The starting design was an antibody Fv modelled against dihydroorotate dehydrogenase (quinone) from Bacilli, possibly a single domain of that protein.

Target sequence: MLKNYYTGFEGYPEIDFYTYINGEKTGIEMWEGYFDSIMNELSPVDGRWVSLAYYYHLYEGWHDESPWVIPDNKKALEQFETIDIKILDNVTQEVMMKLIKLLKDNLDNEIFIECS

Starting design: VH: DVQLQESGPSLVKPSQTLSLTCSVTGDSIEGKYWSWIRKFPGNRLEYMGFVVNDRSINYNPSLKSRISITRDTSKNQYYLDLNSVTTEDTATYYCANGFPDYWGQGTLVTVSA VL: DIVLTQSPATLSVTPGNSVSLSCRASQSIDEFLHWYQQKSHESPRLLIKYASIRESGIPSRFSGSGSGTDFTLSINSVETEDFGMYFCQQSDDEPYTFGGGTKLEIK

Computed backbone of the complex, before any changes:
Amino acid sequence: MLKNYYTGFEGYPEIDFYTYINGEKTGIEMWEGYFDSIMNELSPVDGRWVSLAYYYHLYEGWHDESPWVIPDNKKALEQFETIDIKILDNVTQEVMMKLIKLLKDNLDNEIFIECS
Amino acid sequence: DVQLQESGPSLVKPSQTLSLTCSVTGDSIEGKYWSWIRKFPGNRLEYMGFVVNDRSINYNPSLKSRISITRDTSKNQYYLDLNSVTTEDTATYYCANGFPDYWGQGTLVTVSA
Amino acid sequence: DIVLTQSPATLSVTPGNSVSLSCRASQSIDEFLHWYQQKSHESPRLLIKYASIRESGIPSRFSGSGSGTDFTLSINSVETEDFGMYFCQQSDDEPYTFGGGTKLEIK
Repeated sequence: MLKNYYTGFEGYPEIDFYTYINGEKTGIEMWEGYFDSIMNELSPVDGRWVSLAYYYHLYEGWHDESPWVIPDNKKALEQFETIDIKILDNVTQEVMMKLIKLLKDNLDNEIFIECS
Repeated sequence: DVQLQESGPSLVKPSQTLSLTCSVTGDSIEGKYWSWIRKFPGNRLEYMGFVVNDRSINYNPSLKSRISITRDTSKNQYYLDLNSVTTEDTATYYCANGFPDYWGQGTLVTVSA
Repeated sequence: DIVLTQSPATLSVTPGNSVSLSCRASQSIDEFLHWYQQKSHESPRLLIKYASIRESGIPSRFSGSGSGTDFTLSINSVETEDFGMYFCQQSDDEPYTFGGGTKLEIK
């Protein structure tokens, strides 16, 4: 089952992060604005976007080619862990903590991103 | 800094609708979760529900048939309406931000004939 | 609904001593457990979020630990200002729920 951070945003862009455990979809559904807030807190590494941040900021197919797979779960986790949680609003903090948990539990599993 | 202030009646008769207002200063209510929580005599806390955007989003299932949480972004306020109250609805009502981080001062509402 | 059971209901302590408060969840809530303090005639105040992250402005004598179903709030060297009610709350699944509270009182 997906943890819900989309209720109240019907009609606005949604982004879902999920994996499959024993055939059951598990993850997070959210208003894309929460994810945008998180990603906007990342900085380039040595002047370049890397991993998930590269695709988010530079890949033109980010929305149109979903669902697609997080390219490197460990790197994505490291990127999220650089963010100072206290600069985010309280719901965005909870979303980030659930994304971090999802990544930590699935370092060796594919995590899908689906934009809608 | 965000500040929340409850306002409304302190006494409501059984079968009436309890209506409360939360006034928010220091931040916009747009695009954020704004909730109502109540504390019964005996220190039991109950999360009642929240509102986001232009519609009420989530209610505690125990209240679903009686509760409405709405907002007015032009006044930076959100509201609780609890229908068909009984004496069991006597509690201190708090408005709050998020899960929650920030709480209002609380307002005691007594339901009595 | 996820039930949070707090124990003990009342904890008497002499200032200067340390205490631990327990919160147990009816199912795993991972780290999505938060601790609040409520003094008489005040609104609840967030102390610890996500089991172990101290909120800004909260004294370092407060700490939280645990994951899954068993959680602990520790107060090292209790001060007179610490007396009051303590509540745990989960945000893992809706509806969000609170524990029944632990009253911390002077011995």

Residues were numbered sequentially along each chain, not by an antibody scheme. Heavy-chain CDR-H2 lay against the target loop from Thr7 to Glu10, heavy-chain Tyr33 against target Tyr34 and Val91, and CDR-H3 against target Asn90. The light chain covered the helical face bearing Gln93, Glu94, Met97, Lys98 and Lys101, and also reached target Lys3. All structures and effects on binding were computed, not measured. Each mutant was made from and compared with the baseline, the best design up to that point.

Changing heavy-chain Ser56 to Asn, in CDR-H2, weakened the modelled interaction. The serine had no stable contact, whereas the asparagine packed against target Thr7 and Gly8 and hydrogen-bonded to Glu10. Heavy-chain Ile57 lost Thr7 and heavy-chain Phe99 gained target Glu94, but these shifts did not clearly explain the decline.

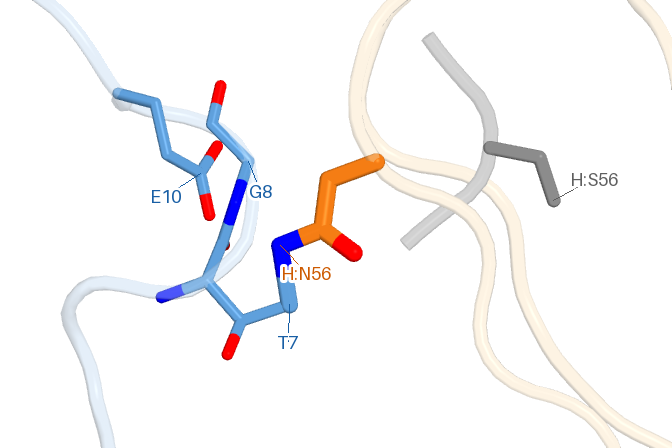
Heavy-chain Ser56 to Asn beside target Thr7, Gly8 and Glu10, with the old side chain gray, the new one orange and target residues blue. In every panel, a dashed line is a polar contact in that particular model; the text counts only contacts that most of the models share.

The combination of heavy-chain Val52 to Ile, Arg55 to Ala and Ser56 to Asn was predicted to be neutral. Position 52 left target Phe9, and the alanine gave up the salt bridge to Glu10. Asn56 packed against target Thr7 and Gly8 and bonded to the Thr7 backbone, while light-chain Ile53 reached target Ile85. Gains and losses may have cancelled.

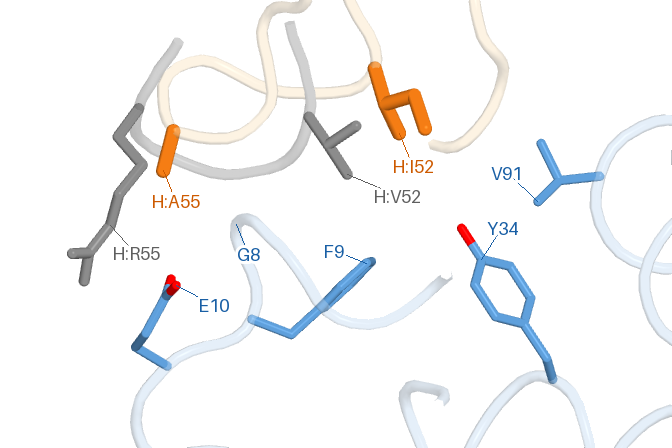
Heavy-chain Arg55 to Ala and Val52 to Ile, with target Gly8, Phe9, Glu10, Tyr34 and Val91.

Predicted affinity fell sharply with heavy-chain Tyr33 to Val, heavy-chain Asn97 to Thr and light-chain Asp92 to Asn. The original residues had, respectively, packed against target Tyr34 and Val91, hydrogen-bonded to Asn90 and formed a salt bridge with Lys3. The mutant could not be placed reliably, and the cost of lost bulk could not be separated from that of lost charge.

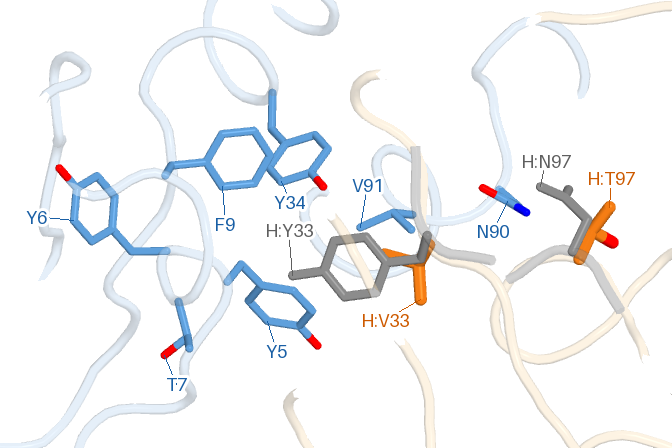
Heavy-chain Tyr33 to Val and Asn97 to Thr, with target residues including Phe9, Tyr34, Asn90 and Val91.

Heavy-chain Gly31 to Ser, Ile57 to Met and Gly98 to Ala together left predicted affinity essentially unchanged. Position 31 stayed marginal, and the methionine did not keep the isoleucine's packing against target Thr7 and Gly8. Ala98 added a backbone hydrogen bond to target Asn90, while heavy-chain Arg55 lost its salt bridge.

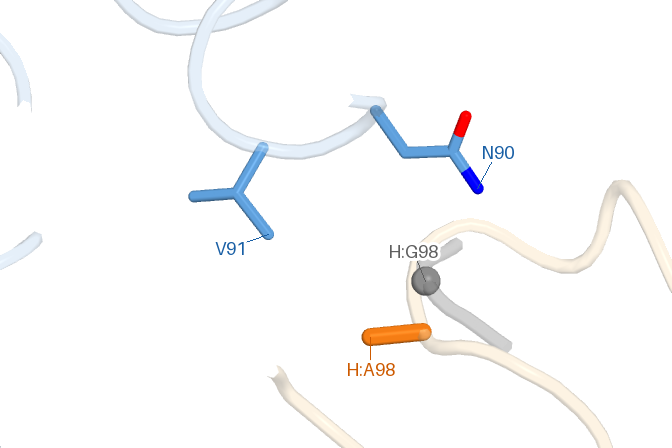
Heavy-chain Gly98 to Ala beside target Asn90 and Val91.

A mutant carrying light-chain Glu31 to Asp, Tyr50 to Lys and Tyr96 to Arg was a far poorer predicted binder, with no dependable model of the complex. Glu31 had only grazed target Lys101, and Tyr96 had hydrogen-bonded to Glu94. Tyr50, in CDR-L2, had lain across target Ile85, Gln93, Glu94 and Met97, so loss of its ring was a plausible but unisolated cause.

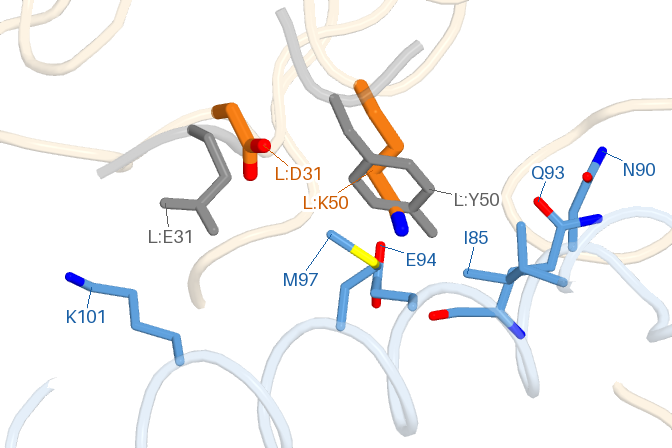
Light-chain Tyr50 to Lys and Glu31 to Asp, with target Ile85, Asn90, Gln93, Glu94, Met97 and Lys101.

Heavy-chain Asn53 to His, combined with light-chain Asp30 to Asn and Ser91 to Ile, was predicted to be strongly deleterious. The histidine packed against target Phe9 and Tyr12 but lost the bond to the Gly8 backbone. Asn30 reduced a salt bridge with target Lys101 to a hydrogen bond, and Ile91 touched Glu94 without a hydroxyl to bond to it. Added packing apparently did not make up for the weakened polar contacts.

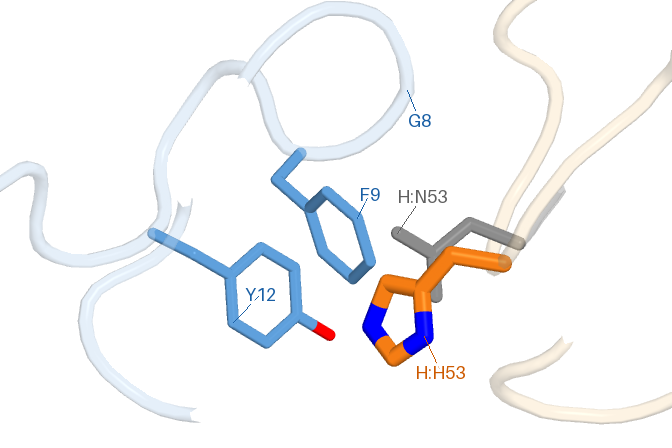
Heavy-chain Asn53 to His beside target Gly8, Phe9 and Tyr12.

With light-chain Tyr50 to Arg alone, the modelled interaction became much weaker, and no reliable placement was found. The tyrosine had covered the target helix and hydrogen-bonded to the Glu94 backbone. As with lysine, a flexible cation probably could not replace a flat ring on this partly hydrophobic patch, despite the nearby acid.

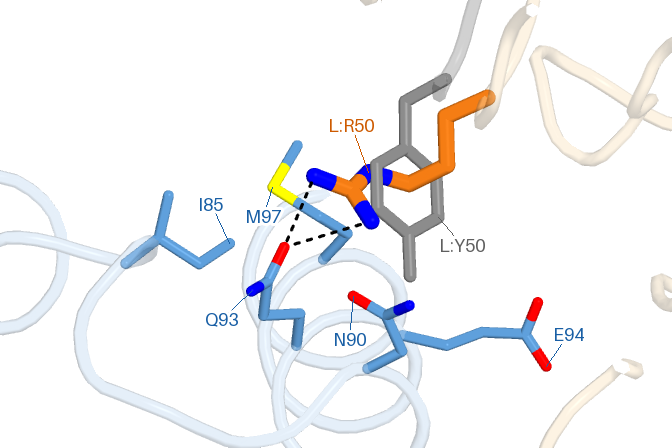
Light-chain Tyr50 to Arg, with target Ile85, Asn90, Gln93, Glu94 and Met97.

On its own, heavy-chain Val52 to Ile was predicted to be neutral. Both branched side chains packed against target Phe9, suggesting that the extra carbon was tolerated but added little. Light-chain Ile53 again picked up target Ile85.

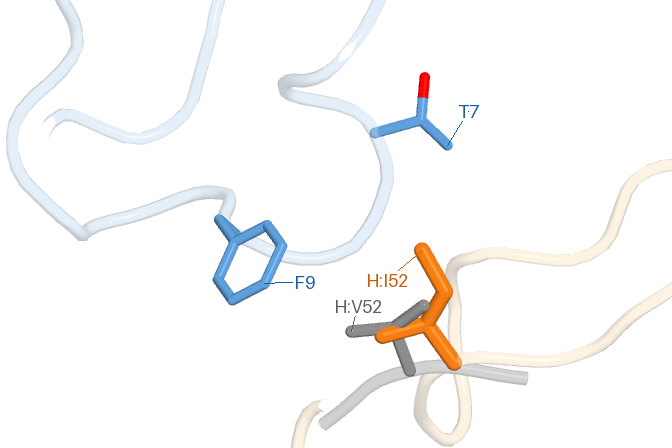
Heavy-chain Val52 to Ile beside target Thr7 and Phe9.

Predicted affinity rose with heavy-chain Asn58 to Gly, heavy-chain Phe99 to Val and light-chain Tyr96 to Arg, and this mutant became the baseline. Position 58 made no stable contact either way, and Val99 retained little of the phenylalanine's packing against target Asn90. Arg96, in CDR-L3, turned a hydrogen bond with target Glu94 into a salt bridge. That charge pair was an attractive explanation, although it was not tested alone.

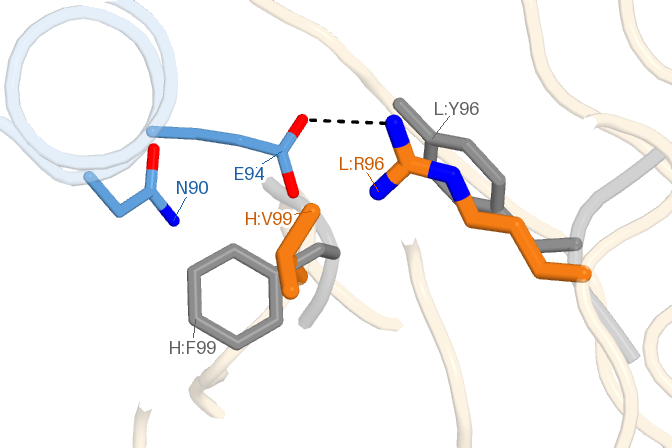
Heavy-chain Phe99 to Val and light-chain Tyr96 to Arg, with target Asn90 and Glu94.

Heavy-chain Asn53 to Ser, Asn97 to Gln and Gly98 to Tyr gave a poorer predicted binder. The shorter serine lost the hydrogen bond to the target Gly8 backbone, and heavy-chain Arg55 came away from Thr7 and Gly8. Position 97 remained at the fringe of target Asn90. Tyr98 gained packing against target Val91, which seemingly did not offset the looser hold on the loop.

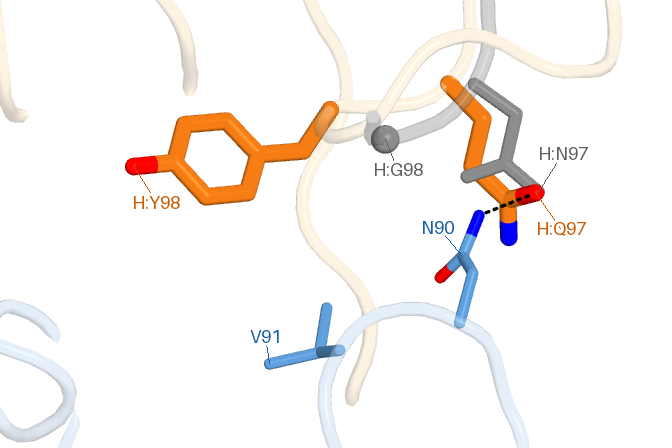
Heavy-chain Gly98 to Tyr and Asn97 to Gln beside target Asn90 and Val91.

The modelled interaction held steady with heavy-chain Tyr33 to Met, heavy-chain Arg55 to Ala and light-chain Ile29 to Val. Methionine preserved the packing against target Val91, and position 29 had no stable contact before or after. Ala55 kept only target Thr7, so the Glu10 salt bridge again appeared dispensable.

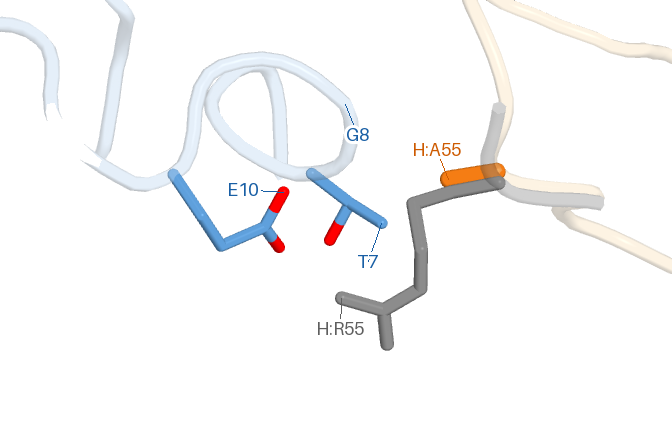
Heavy-chain Arg55 to Ala, with target Thr7, Gly8 and Glu10.

Introducing heavy-chain Gly31 to Tyr with light-chain Phe32 to His and Ser91 to Val lowered predicted affinity greatly. The Fv shifted, with Tyr31 packing against target Phe9 and Trp31. Light-chain position 32 left target Met97 and Lys98, position 91 left Glu94 and Lys98, and both met Met1 instead. Several CDR-H2 contacts also disappeared, and the new arrangement apparently compensated poorly.

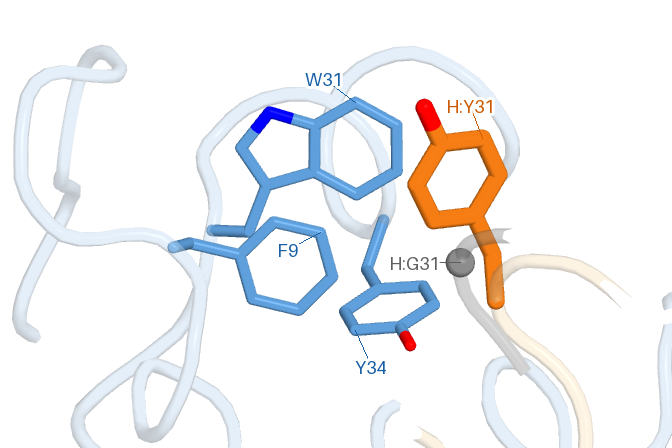
Heavy-chain Gly31 to Tyr, with target Phe9, Trp31 and Tyr34.

The single substitution of heavy-chain Ile57 to Pro was predicted to be beneficial and was carried into the baseline. Proline made less contact with target Thr7 than isoleucine had, but heavy-chain Phe50 now packed there. Heavy-chain Arg55 gained target Phe9 and traded its salt bridge for a bond to the Glu10 backbone, while heavy-chain Asn53 lost its bond to Gly8. Proline restricts the backbone, so it may have helped indirectly by reshaping CDR-H2.

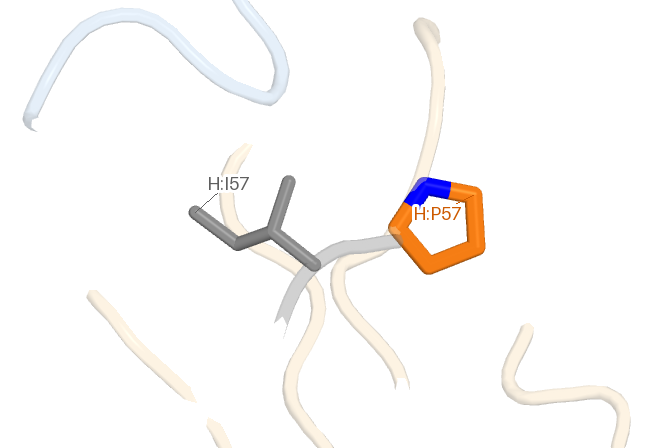
Heavy-chain Ile57 to Pro, with the old binder laid onto the new pose and no target residue close enough to be drawn.

Heavy-chain Ser56 to Tyr, together with light-chain Asp30 to Glu and Tyr50 to Phe, markedly weakened the modelled interaction. In this baseline Ser56 hydrogen-bonded to target Gly8 and Glu10, and the tyrosine kept only the bond to Gly8. The longer Glu30 lost the salt bridge to target Lys101 and approached the like-charged Asp105. Phe50 retained the ring's packing but not the hydrogen bond to the Glu94 backbone. Any of these losses could have contributed.

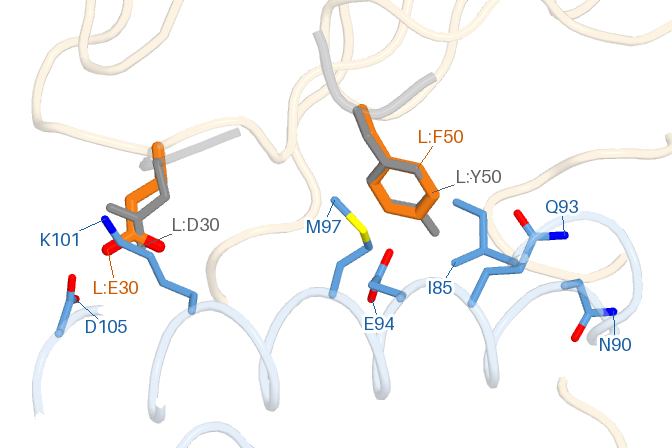
Light-chain Tyr50 to Phe and Asp30 to Glu, with target residues including Gln93, Glu94, Met97, Lys101 and Asp105.

Light-chain Phe32 to Arg, in CDR-L1, produced a much poorer predicted binder whose position on the target was uncertain. The phenylalanine had packed against target Glu94, Met97 and Lys98. Arginine removed that hydrophobic ring and would have brought positive charge near target Lys98 and Lys101, both probably unfavorable.

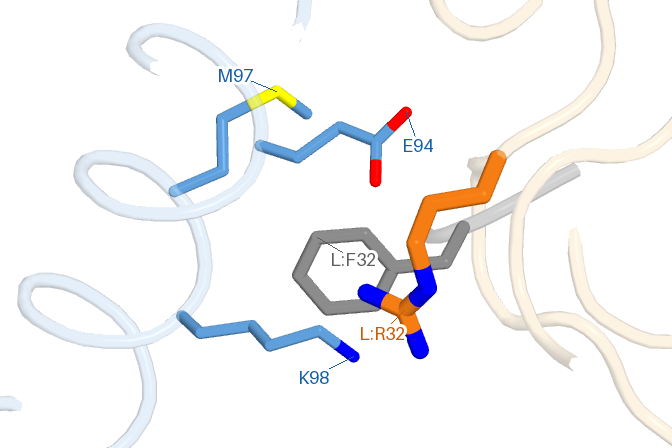
Light-chain Phe32 to Arg beside target Glu94, Met97 and Lys98.

The best design overall carried heavy-chain Ile57 to Pro, Asn58 to Gly and Phe99 to Val, and light-chain Tyr96 to Arg. It was a far better predicted binder than the starting design, with a confidently modelled interface.

Final design: VH: DVQLQESGPSLVKPSQTLSLTCSVTGDSIEGKYWSWIRKFPGNRLEYMGFVVNDRSPGYNPSLKSRISITRDTSKNQYYLDLNSVTTEDTATYYCANGVPDYWGQGTLVTVSA VL: DIVLTQSPATLSVTPGNSVSLSCRASQSIDEFLHWYQQKSHESPRLLIKYASIRESGIPSRFSGSGSGTDFTLSINSVETEDFGMYFCQQSDDEPRTFGGGTKLEIK

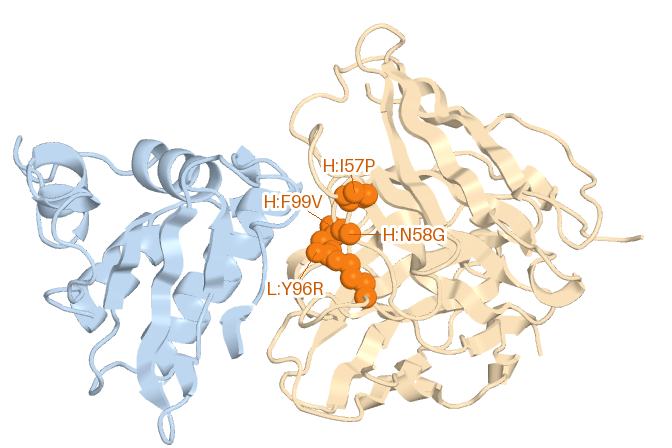
The whole final complex, with the target pale blue, the binder pale orange and side chains that differ from the start as orange spheres.

On the target helix, the predictions favored hydrophobic aromatic rings over Glu94 and Met97, supplied by light-chain Phe32 and Tyr50. Arginine at either position was strongly disfavored even as a single substitution. Around these rings they favored matched polar partners, on evidence from combined substitutions: light-chain Arg96 and Ser91 for target Glu94, the short acid Asp30 for Lys101, and Asp92 for Lys3. Mutants that altered these acids or put a branched hydrophobic residue at light-chain position 91 all fared much worse.

At the target loop from Thr7 to Glu10, the predictions favored heavy-chain Pro57, the small hydrogen-bonding Ser56, and valine or isoleucine at position 52 against Phe9, with no evident need for a salt bridge to Glu10. Target Val91 accepted tyrosine or methionine at heavy-chain position 33. Throughout, extra contacts alone did not signal higher predicted affinity, and bulk added at the expense of existing hydrogen bonds was generally disfavored.